User: The target is a C_GCAxxG_C_C family protein from an unclassified Chloroflexota, and the site is a mixed one. Helices offer a greasy surface of phenylalanine, leucine, alanine and valine, while arginines, lysines and a glutamate sit among and around it. A binder has to bury oily side chains without stranding charges. The binder is a 64-residue minibinder.
Target sequence: MWEAYGLKNRDFLWAGTTFRGGIAGQQQAPCGAVSASALALGFRHRRSTADKEKAEKARSAAYEDAAELVKSFEEKFGAITCIGLLGVDFRDEEAMKQAKESKILEKKCHAQVQFAIEKLYEIEKRRA
Starting binder sequence: HLALAAAAIAQVFGIPPPPGDDDDDDDDDDDGGMSWKSFLKILKRVFPDDYDEVKKAVKDFLNN

Here is the predicted structure of the unmutated complex.
Amino acid sequence: MWEAYGLKNRDFLWAGTTFRGGIAGQQQAPCGAVSASALALGFRHRRSTADKEKAEKARSAAYEDAAELVKSFEEKFGAITCIGLLGVDFRDEEAMKQAKESKILEKKCHAQVQFAIEKLYEIEKRRA
Amino acid sequence: HLALAAAAIAQVFGIPPPPGDDDDDDDDDDDGGMSWKSFLKILKRVFPDDYDEVKKAVKDFLNN
């Protein structure tokens, strides 16, 4: 019965929409690639809470995978926050204008997204 | 699960796939974010053997 109330994949995807730009462009939270990956790992390990032992094991597995992702991401790029990764404050109109003209934000986003997906693949292969 | 994770990342970055009847859109430009074409290049690079299946699954998740 509760499954009919909206555990659709589309609803799950929309739940993460506000993670962009270090949560809604505020830059003081992790990069959207990191946040979306962590959300997906939680969803991947989801279990009914009716069996508390299985739920605890699933929670621990999700935590372990997300911690590995975050640690690896930080080792690769030197930061995990939007501001730390991009080096440009969205509130600085001149810096943002120059960053957009040089496409530096796009290049950084591509590298960050690729690494996140690669790491998620590596983690999943190890658990298969 | 990997296709859903990839779709979650695409959703966060606002990467719209082409409308459902236009699966071979290669004419994207990069207008200051990540285009569908650029995202697909990443998927093909990460999943060379499973690209067709992952691409289809991601499109289905984002359009449905």
How does the starting binder meet this surface, and how firm is the evidence?

Advisor: Everything here, structures and outcomes alike, is a computed prediction; no binding has been measured. In the model, binder helix 1 lies along the target with L4 against N9, F12, L13 and F43, and F13 against G32, A33, C109 and V113. Helix 2 adds F39 and I42 around V113. An acidic loop joins them, its D30 pairing with target K103. This design is the current lead until something is predicted to beat it.

User: The first trial makes four replacements: F13->Y and G14->N at the end of helix 1, R45->K on helix 2 and Y51->F on helix 3. What happens?

Advisor: Predicted affinity stays about level, so the current lead is kept. Y13 holds all four of F13's packing contacts, and its side chain hydrogen-bonds to the backbone of target A33, though the binder's backbone bond to R20 goes. K45 loses R45's hydrogen bond to Q114. Gains and losses may roughly cancel. N14 still only grazes R20, and residue 51 has no steady contact either way.

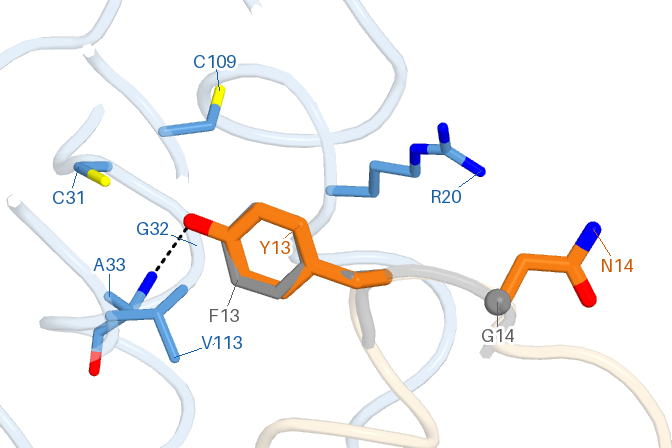
F13->Y and G14->N, with the old side chains in gray, the new ones in orange and target residues including R20, A33, C109 and V113 in blue. Each close-up shows one of several predicted models, with close polar atoms joined by dashes; a bond that most other predictions lack is treated as absent in the text.

User: The second trial goes back to that lead with L4->I and A8->D on helix 1, and F39->L and I42->E on helix 2. How does it fare?

Advisor: It scores far below the current lead in the predictions, and the model finds no pose it can trust, so there are no new contacts to read. Before the change, L4 and I42 are buried against the target and A8 lightly touches F12, L13 and A36. Two new acids on such an oily surface are a likely problem, but the four replacements can't be separated.

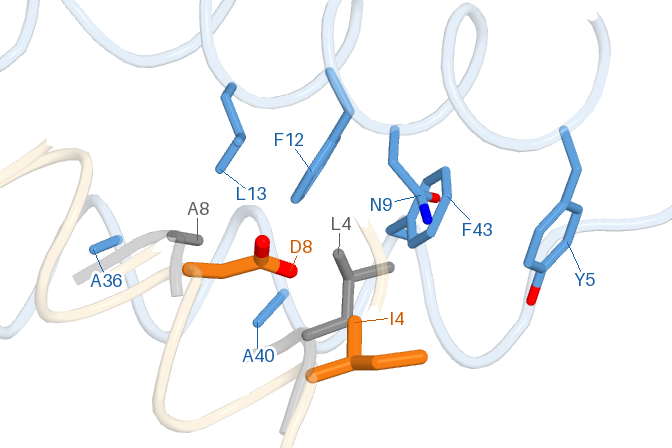
L4->I and A8->D beside target N9, F12, L13, A36 and F43.

User: The third trial tries A6->I and A8->L on helix 1, with D29->P and D31->P in the acidic loop. What is predicted?

Advisor: This is expected to enhance affinity, and all four replacements are carried forward. A6 has no steady contact, whereas I6 packs on I117. A8 makes only light contact, whereas L8 packs on F12, L13, A36, L39 and A40. In the loop, P31 now rests on F90 and M96, and P29 brushes R20. More buried oily surface plausibly helps, though the group is tested only as a whole.

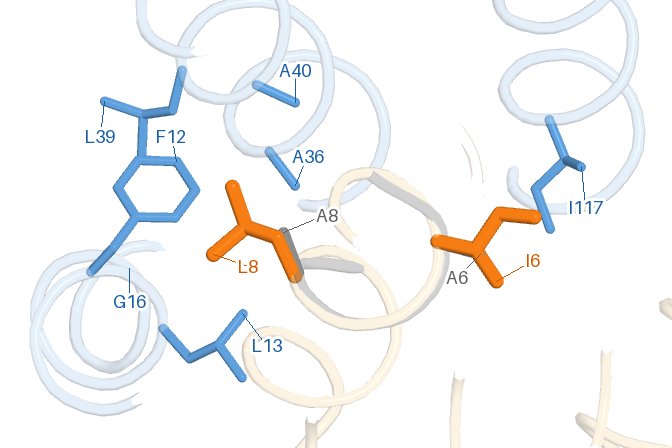
A8->L and A6->I, with target F12, L13, A36, L39, A40 and I117.

User: On the new lead, the fourth trial combines V12->P and F13->L on helix 1, P29->A in the loop and L43->R on helix 2. Does it hold?

Advisor: Predicted affinity decreases greatly, and once more no reliable pose emerges. V12 had packed on G16, F19, R20, G32 and A36, and F13 on G32, A33 and V113. Proline fits poorly inside a helix, so V12->P is a reasonable suspect, but no variant isolates it. The current lead stands.

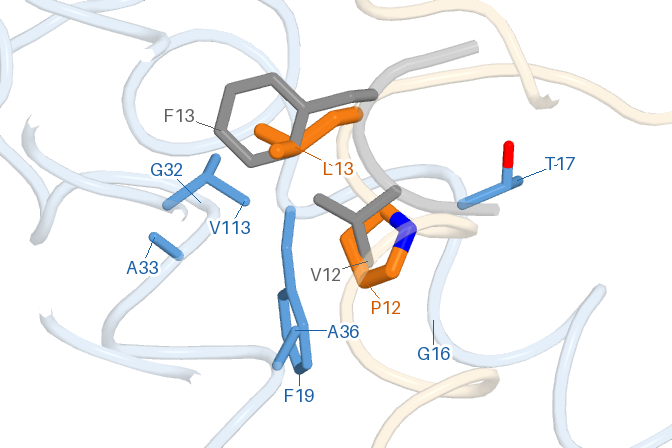
V12->P and F13->L near target G16, F19, G32, A33 and V113.

User: The fifth trial has Q11->M on helix 1, G14->S and D27->S in the loop, and M34->E just before helix 2. What changes?

Advisor: It is expected to reduce affinity, so nothing is kept. M11 gives up Q11's hydrogen bond to T17 and its packing on L13, and touches F12 instead. S27 loses D27's salt bridge with K103, and E34 loses M34's packing on H110 and V113. S14 grazes R20 as G14 did. The whole binder shifts, so blame can't be assigned; losing polar partners and an oily contact together is a plausible cause.

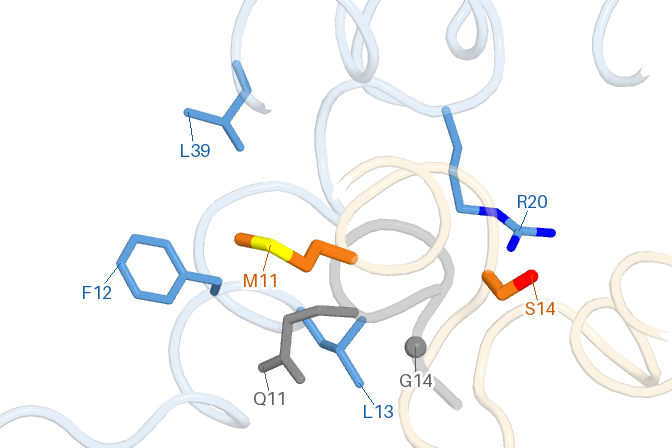
Q11->M and G14->S, with the old binder laid onto the new pose, near target F12, L13, R20 and L39.

User: The sixth trial makes A5->Q and V12->A on helix 1, D30->E in the loop and A57->E on helix 3. What is the verdict?

Advisor: It scores above the current lead in the predictions, and all four replacements join it. Q5 packs on A40, which A5 barely met. A12 gives up the side-chain packing of V12 but has a backbone-to-backbone hydrogen bond with R20. E30 packs on R20, where D30 had offered a backbone hydrogen bond. Residue 57 touches nothing steadily. With contacts both won and lost, the list doesn't clearly explain the gain.

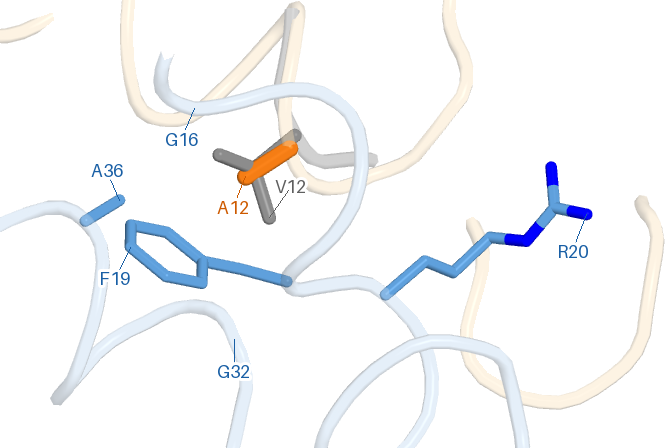
V12->A beside target G16, F19, R20, G32 and A36.

User: The seventh trial puts in F13->W on helix 1, P31->Y in the loop, and D60->W and F61->M on helix 3. How does that do?

Advisor: Predicted affinity falls a long way, and the lead is unchanged. W13 keeps A33, C109 and V113 but trades G32 for C31. Y31 loses F90, and M61 only brushes N9, R10 and L13 where F61 had packed on N9. W60 barely reaches N9. The larger ring at 13 may fit less well, although three other changes come with it.

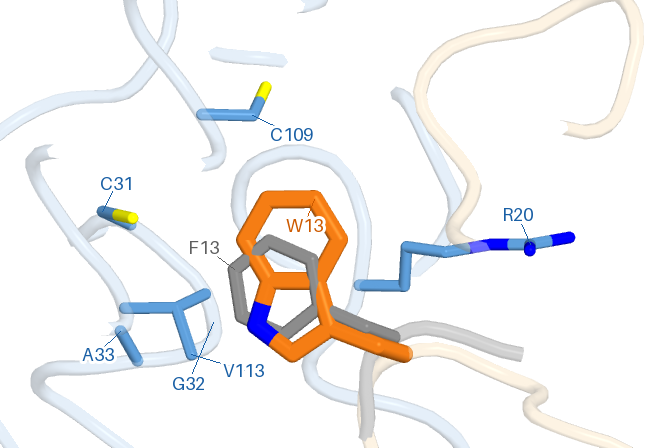
F13->W near target C31, G32, A33, C109 and V113.

User: The eighth trial is L8->F on helix 1 with S38->Q, K41->I and V46->M on helix 2. Which way does it go?

Advisor: It is expected to reduce affinity. F8 gains F43 but loses A36, while neighboring L4 loses F12 and L13. M46 adds I117 to its contacts, Q38 is no closer than S38, and I41 drops a light touch on H110. Perhaps the bulkier F8 crowds L4, but the trial doesn't isolate it. The current lead remains.

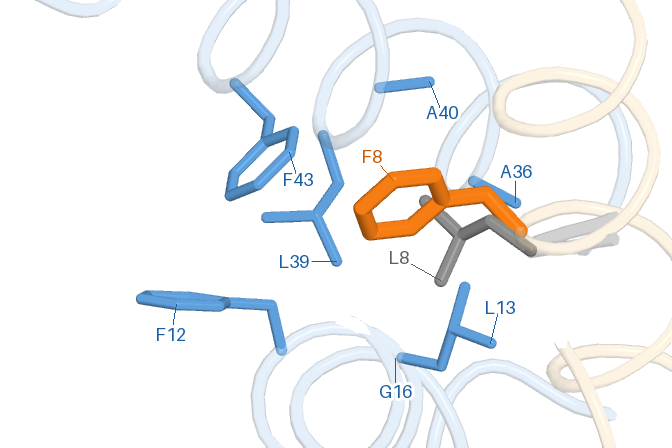
L8->F beside target F12, L13, A36, L39, A40 and F43.

User: The ninth trial pairs L2->A and I9->F on helix 1 with P31->S and G32->S in the loop. What do the predictions say?

Advisor: This scores below the current lead, even though F9 packs on seven target residues, among them A33, A36, V113 and I117, where I9 packs on V113 alone. The pose shifts, and L4 loses N9, F12 and L13. A2 swaps L120 for E124, S31 loses F90 and M96, and S32 still just grazes R20. Contacts added by a bulky ring may not repay those lost elsewhere.

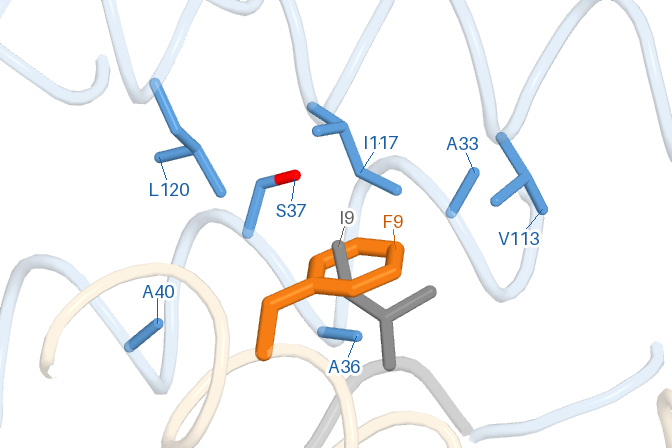
I9->F with target A33, A36, S37, V113, I117 and L120.

User: The tenth trial has L2->Y on helix 1, M34->W before helix 2 and I42->D on helix 2. And the result?

Advisor: Predicted affinity decreases sharply, with no dependable pose to inspect. In the lead, L2 packs on L120 and Y121, M34 on C109 and V113, and I42 on H110, V113 and Q114. Placing a charged aspartate where isoleucine is buried is the plainest hazard, unproven on its own. None of this is kept.

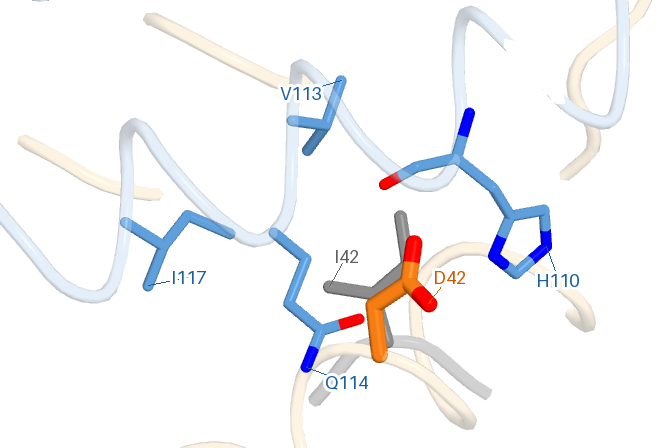
I42->D near target H110, V113, Q114 and I117.

User: The eleventh trial tries Q11->E on helix 1, with D60->S and F61->Y on helix 3. Does charge at 11 matter?

Advisor: The trial is expected to enhance affinity, and its three replacements are carried forward. E11 keeps Q11's packing on L13 and T17, and adds a salt bridge with R10 and a hydrogen bond to T17. Y61 packs on N9 just as F61 did, and residue 60 has no steady contact before or after. The new pairing of opposite charges is the likeliest reason, though not an isolated one.

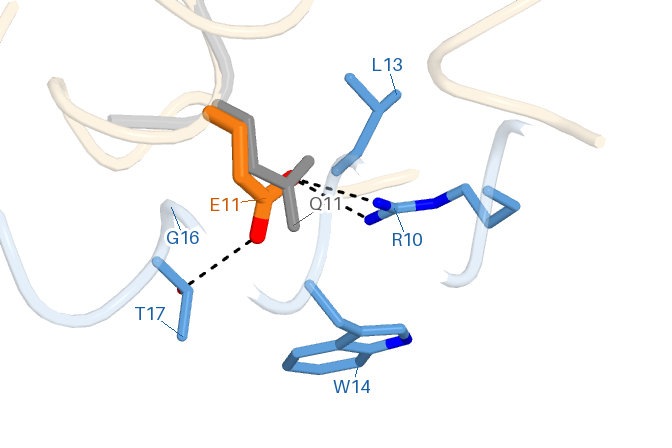
Q11->E with target R10, L13, W14, G16 and T17.

User: The twelfth trial makes L8->A and A12->I on helix 1, P31->D in the loop and M34->F before helix 2. What follows?

Advisor: It scores far below the current lead in the predictions. A8 keeps only F12 of L8's five contacts, and D31 loses P31's packing on F90 and M96. I12 packs widely, on G16, F19, R20, G32 and A36, but the backbone pairing with R20 goes, and E11 loses T17. F34 matches M34's contacts. Lost oily burial at 8 is a plausible part of the drop. The lead is unchanged.

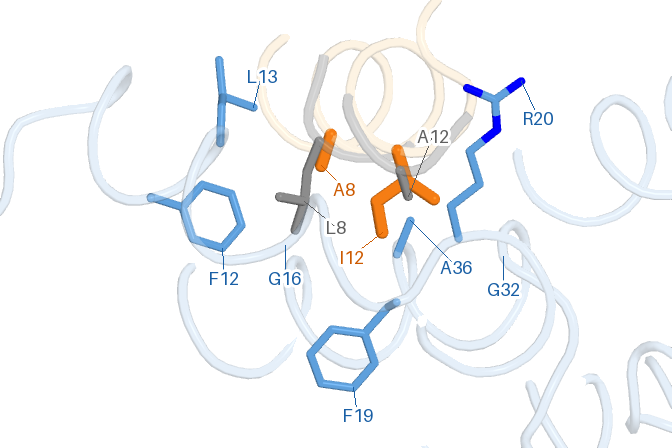
A12->I and L8->A beside target F12, L13, F19, R20, G32 and A36.

User: The thirteenth trial is F13->L on helix 1, F39->L on helix 2 and Y61->K on helix 3. How do these score?

Advisor: Below the current lead, by prediction. L13 keeps G32 and V113 but loses A33 and C109. L39 only brushes V113 and I117, where F39 packs on both, and K61 barely meets N9. Smaller, non-aromatic side chains probably fill these places less well, but the shares of the three can't be told apart.

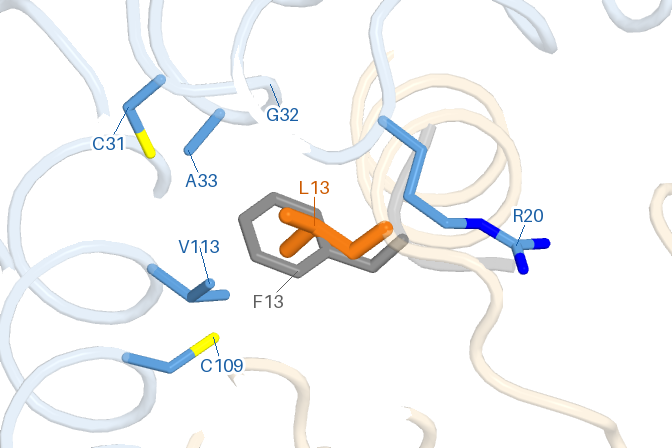
F13->L near target G32, A33, C109 and V113.

User: The fourteenth trial changes three loop positions: I15->V, D25->Y and D28->Y. What happens there?

Advisor: Predicted affinity increases, and all three replacements are kept. None of the new side chains holds a steady target contact, and Y28 gives up D28's salt bridge with K100. However, E30 now pairs with K100, P29 packs on R20, and P31's backbone hydrogen-bonds to R20. Rearrangement of the loop may account for the gain, but the contacts don't settle it.

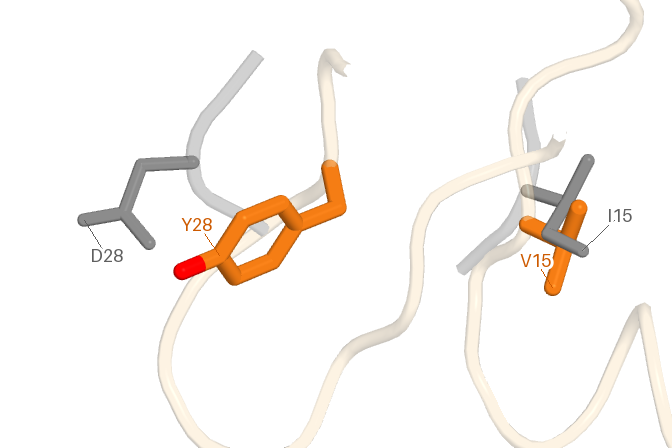
D28->Y and I15->V, with the old binder laid onto the new pose and no target residue close enough to be drawn.

User: The fifteenth trial has L2->I and E11->Q on helix 1, P29->A in the loop and L43->V on helix 2. What is the effect?

Advisor: Predicted affinity drops heavily, so the lead stays put. Q11 keeps L13 and the hydrogen bond to T17 but loses the salt bridge with R10. A29 loses R20, and E30 and P31 lose their polar links to K100 and R20. I2 packs just as L2 did, and V43 drops a faint touch on I117. Fewer charged and polar links could explain much of this, without singling out E11->Q.

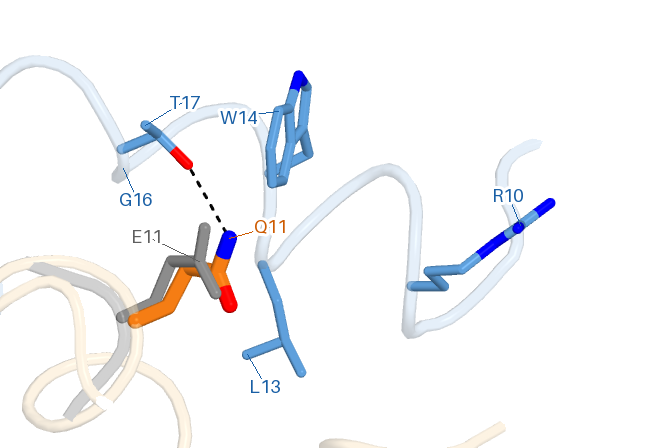
E11->Q with target R10, L13, W14, G16 and T17.

User: The sixteenth trial makes L4->M on helix 1, M34->K before helix 2, S38->D on helix 2 and L62->H on helix 3. Where does it land?

Advisor: Far below the current lead, again by prediction. M4 loses N9, K34 keeps only C109, and H62 loses the backbone hydrogen bond to R10. D38 still packs on H110 but now sits near E106, a like charge. E11 swaps its R10 salt bridge for one with R20. That repulsion and the charge brought in at 34 are plausible costs, unseparated here.

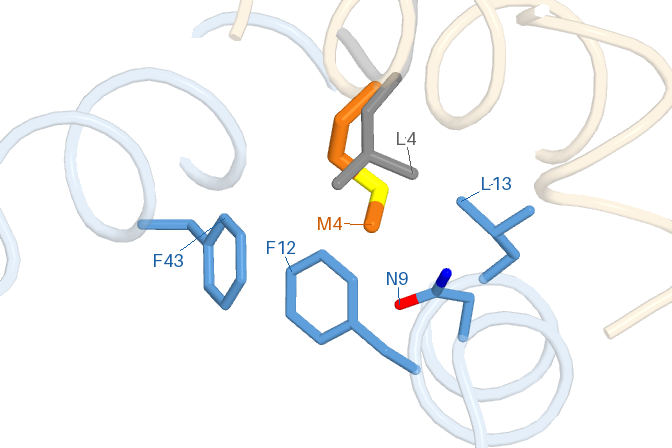
L4->M near target N9, F12, L13 and F43.

User: Which design stands as the overall best, then?

Advisor: The lead from the fourteenth trial, which combines the replacements of the third, sixth, eleventh and fourteenth. It is predicted to bind far better than the start, with a confidently modelled interface.
Final binder sequence: HLALQIALIAEAFGVPPPPGDDDDYDDYPEPGGMSWKSFLKILKRVFPDDYDEVKKEVKSYLNN

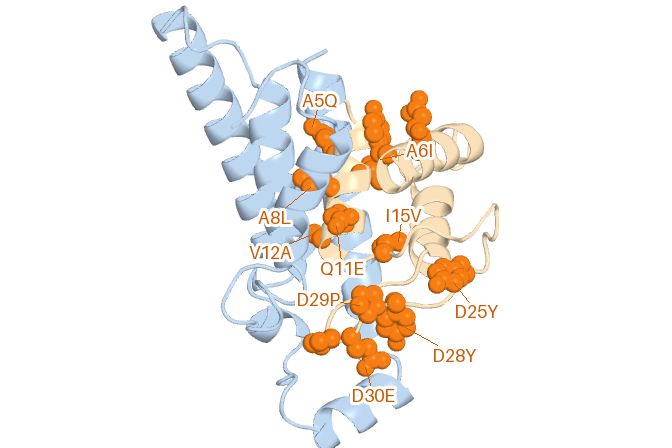
The whole final complex, with the target in pale blue, the binder in pale orange and the side chains that differ from the start as orange spheres.

User: What does this target want from a binder?

Advisor: The predictions favor an oily helix 1 with a few well-placed polar links. L4 and L8 cover F12 and L13; at 8, alanine, aspartate and phenylalanine all appear in losing groups. Position 13 wants an aromatic ring of modest size: phenylalanine serves, tyrosine comes out about level, and leucine and tryptophan occur only in losing sets. Position 12 works as alanine, while proline there coincides with a lost pose.

On helix 2, F39 and I42 should stay oily around V113, and M34 just before it does the same beside C109. Acids at 42 appear only in trials where the pose collapses.

Charge pays where it has a partner: glutamate at 11 facing R10, and at 30 facing K100. Prolines at 29 and 31 suit the loop near R20 and F90, and every replacement tried for them sits in a losing group. Avoid acids on the oily face or near E106, and don't assume that a bigger side chain with more contacts is better, as I9->F shows. Most of these replacements were tested in company, so each lesson is a lean in the predictions, not a proven rule.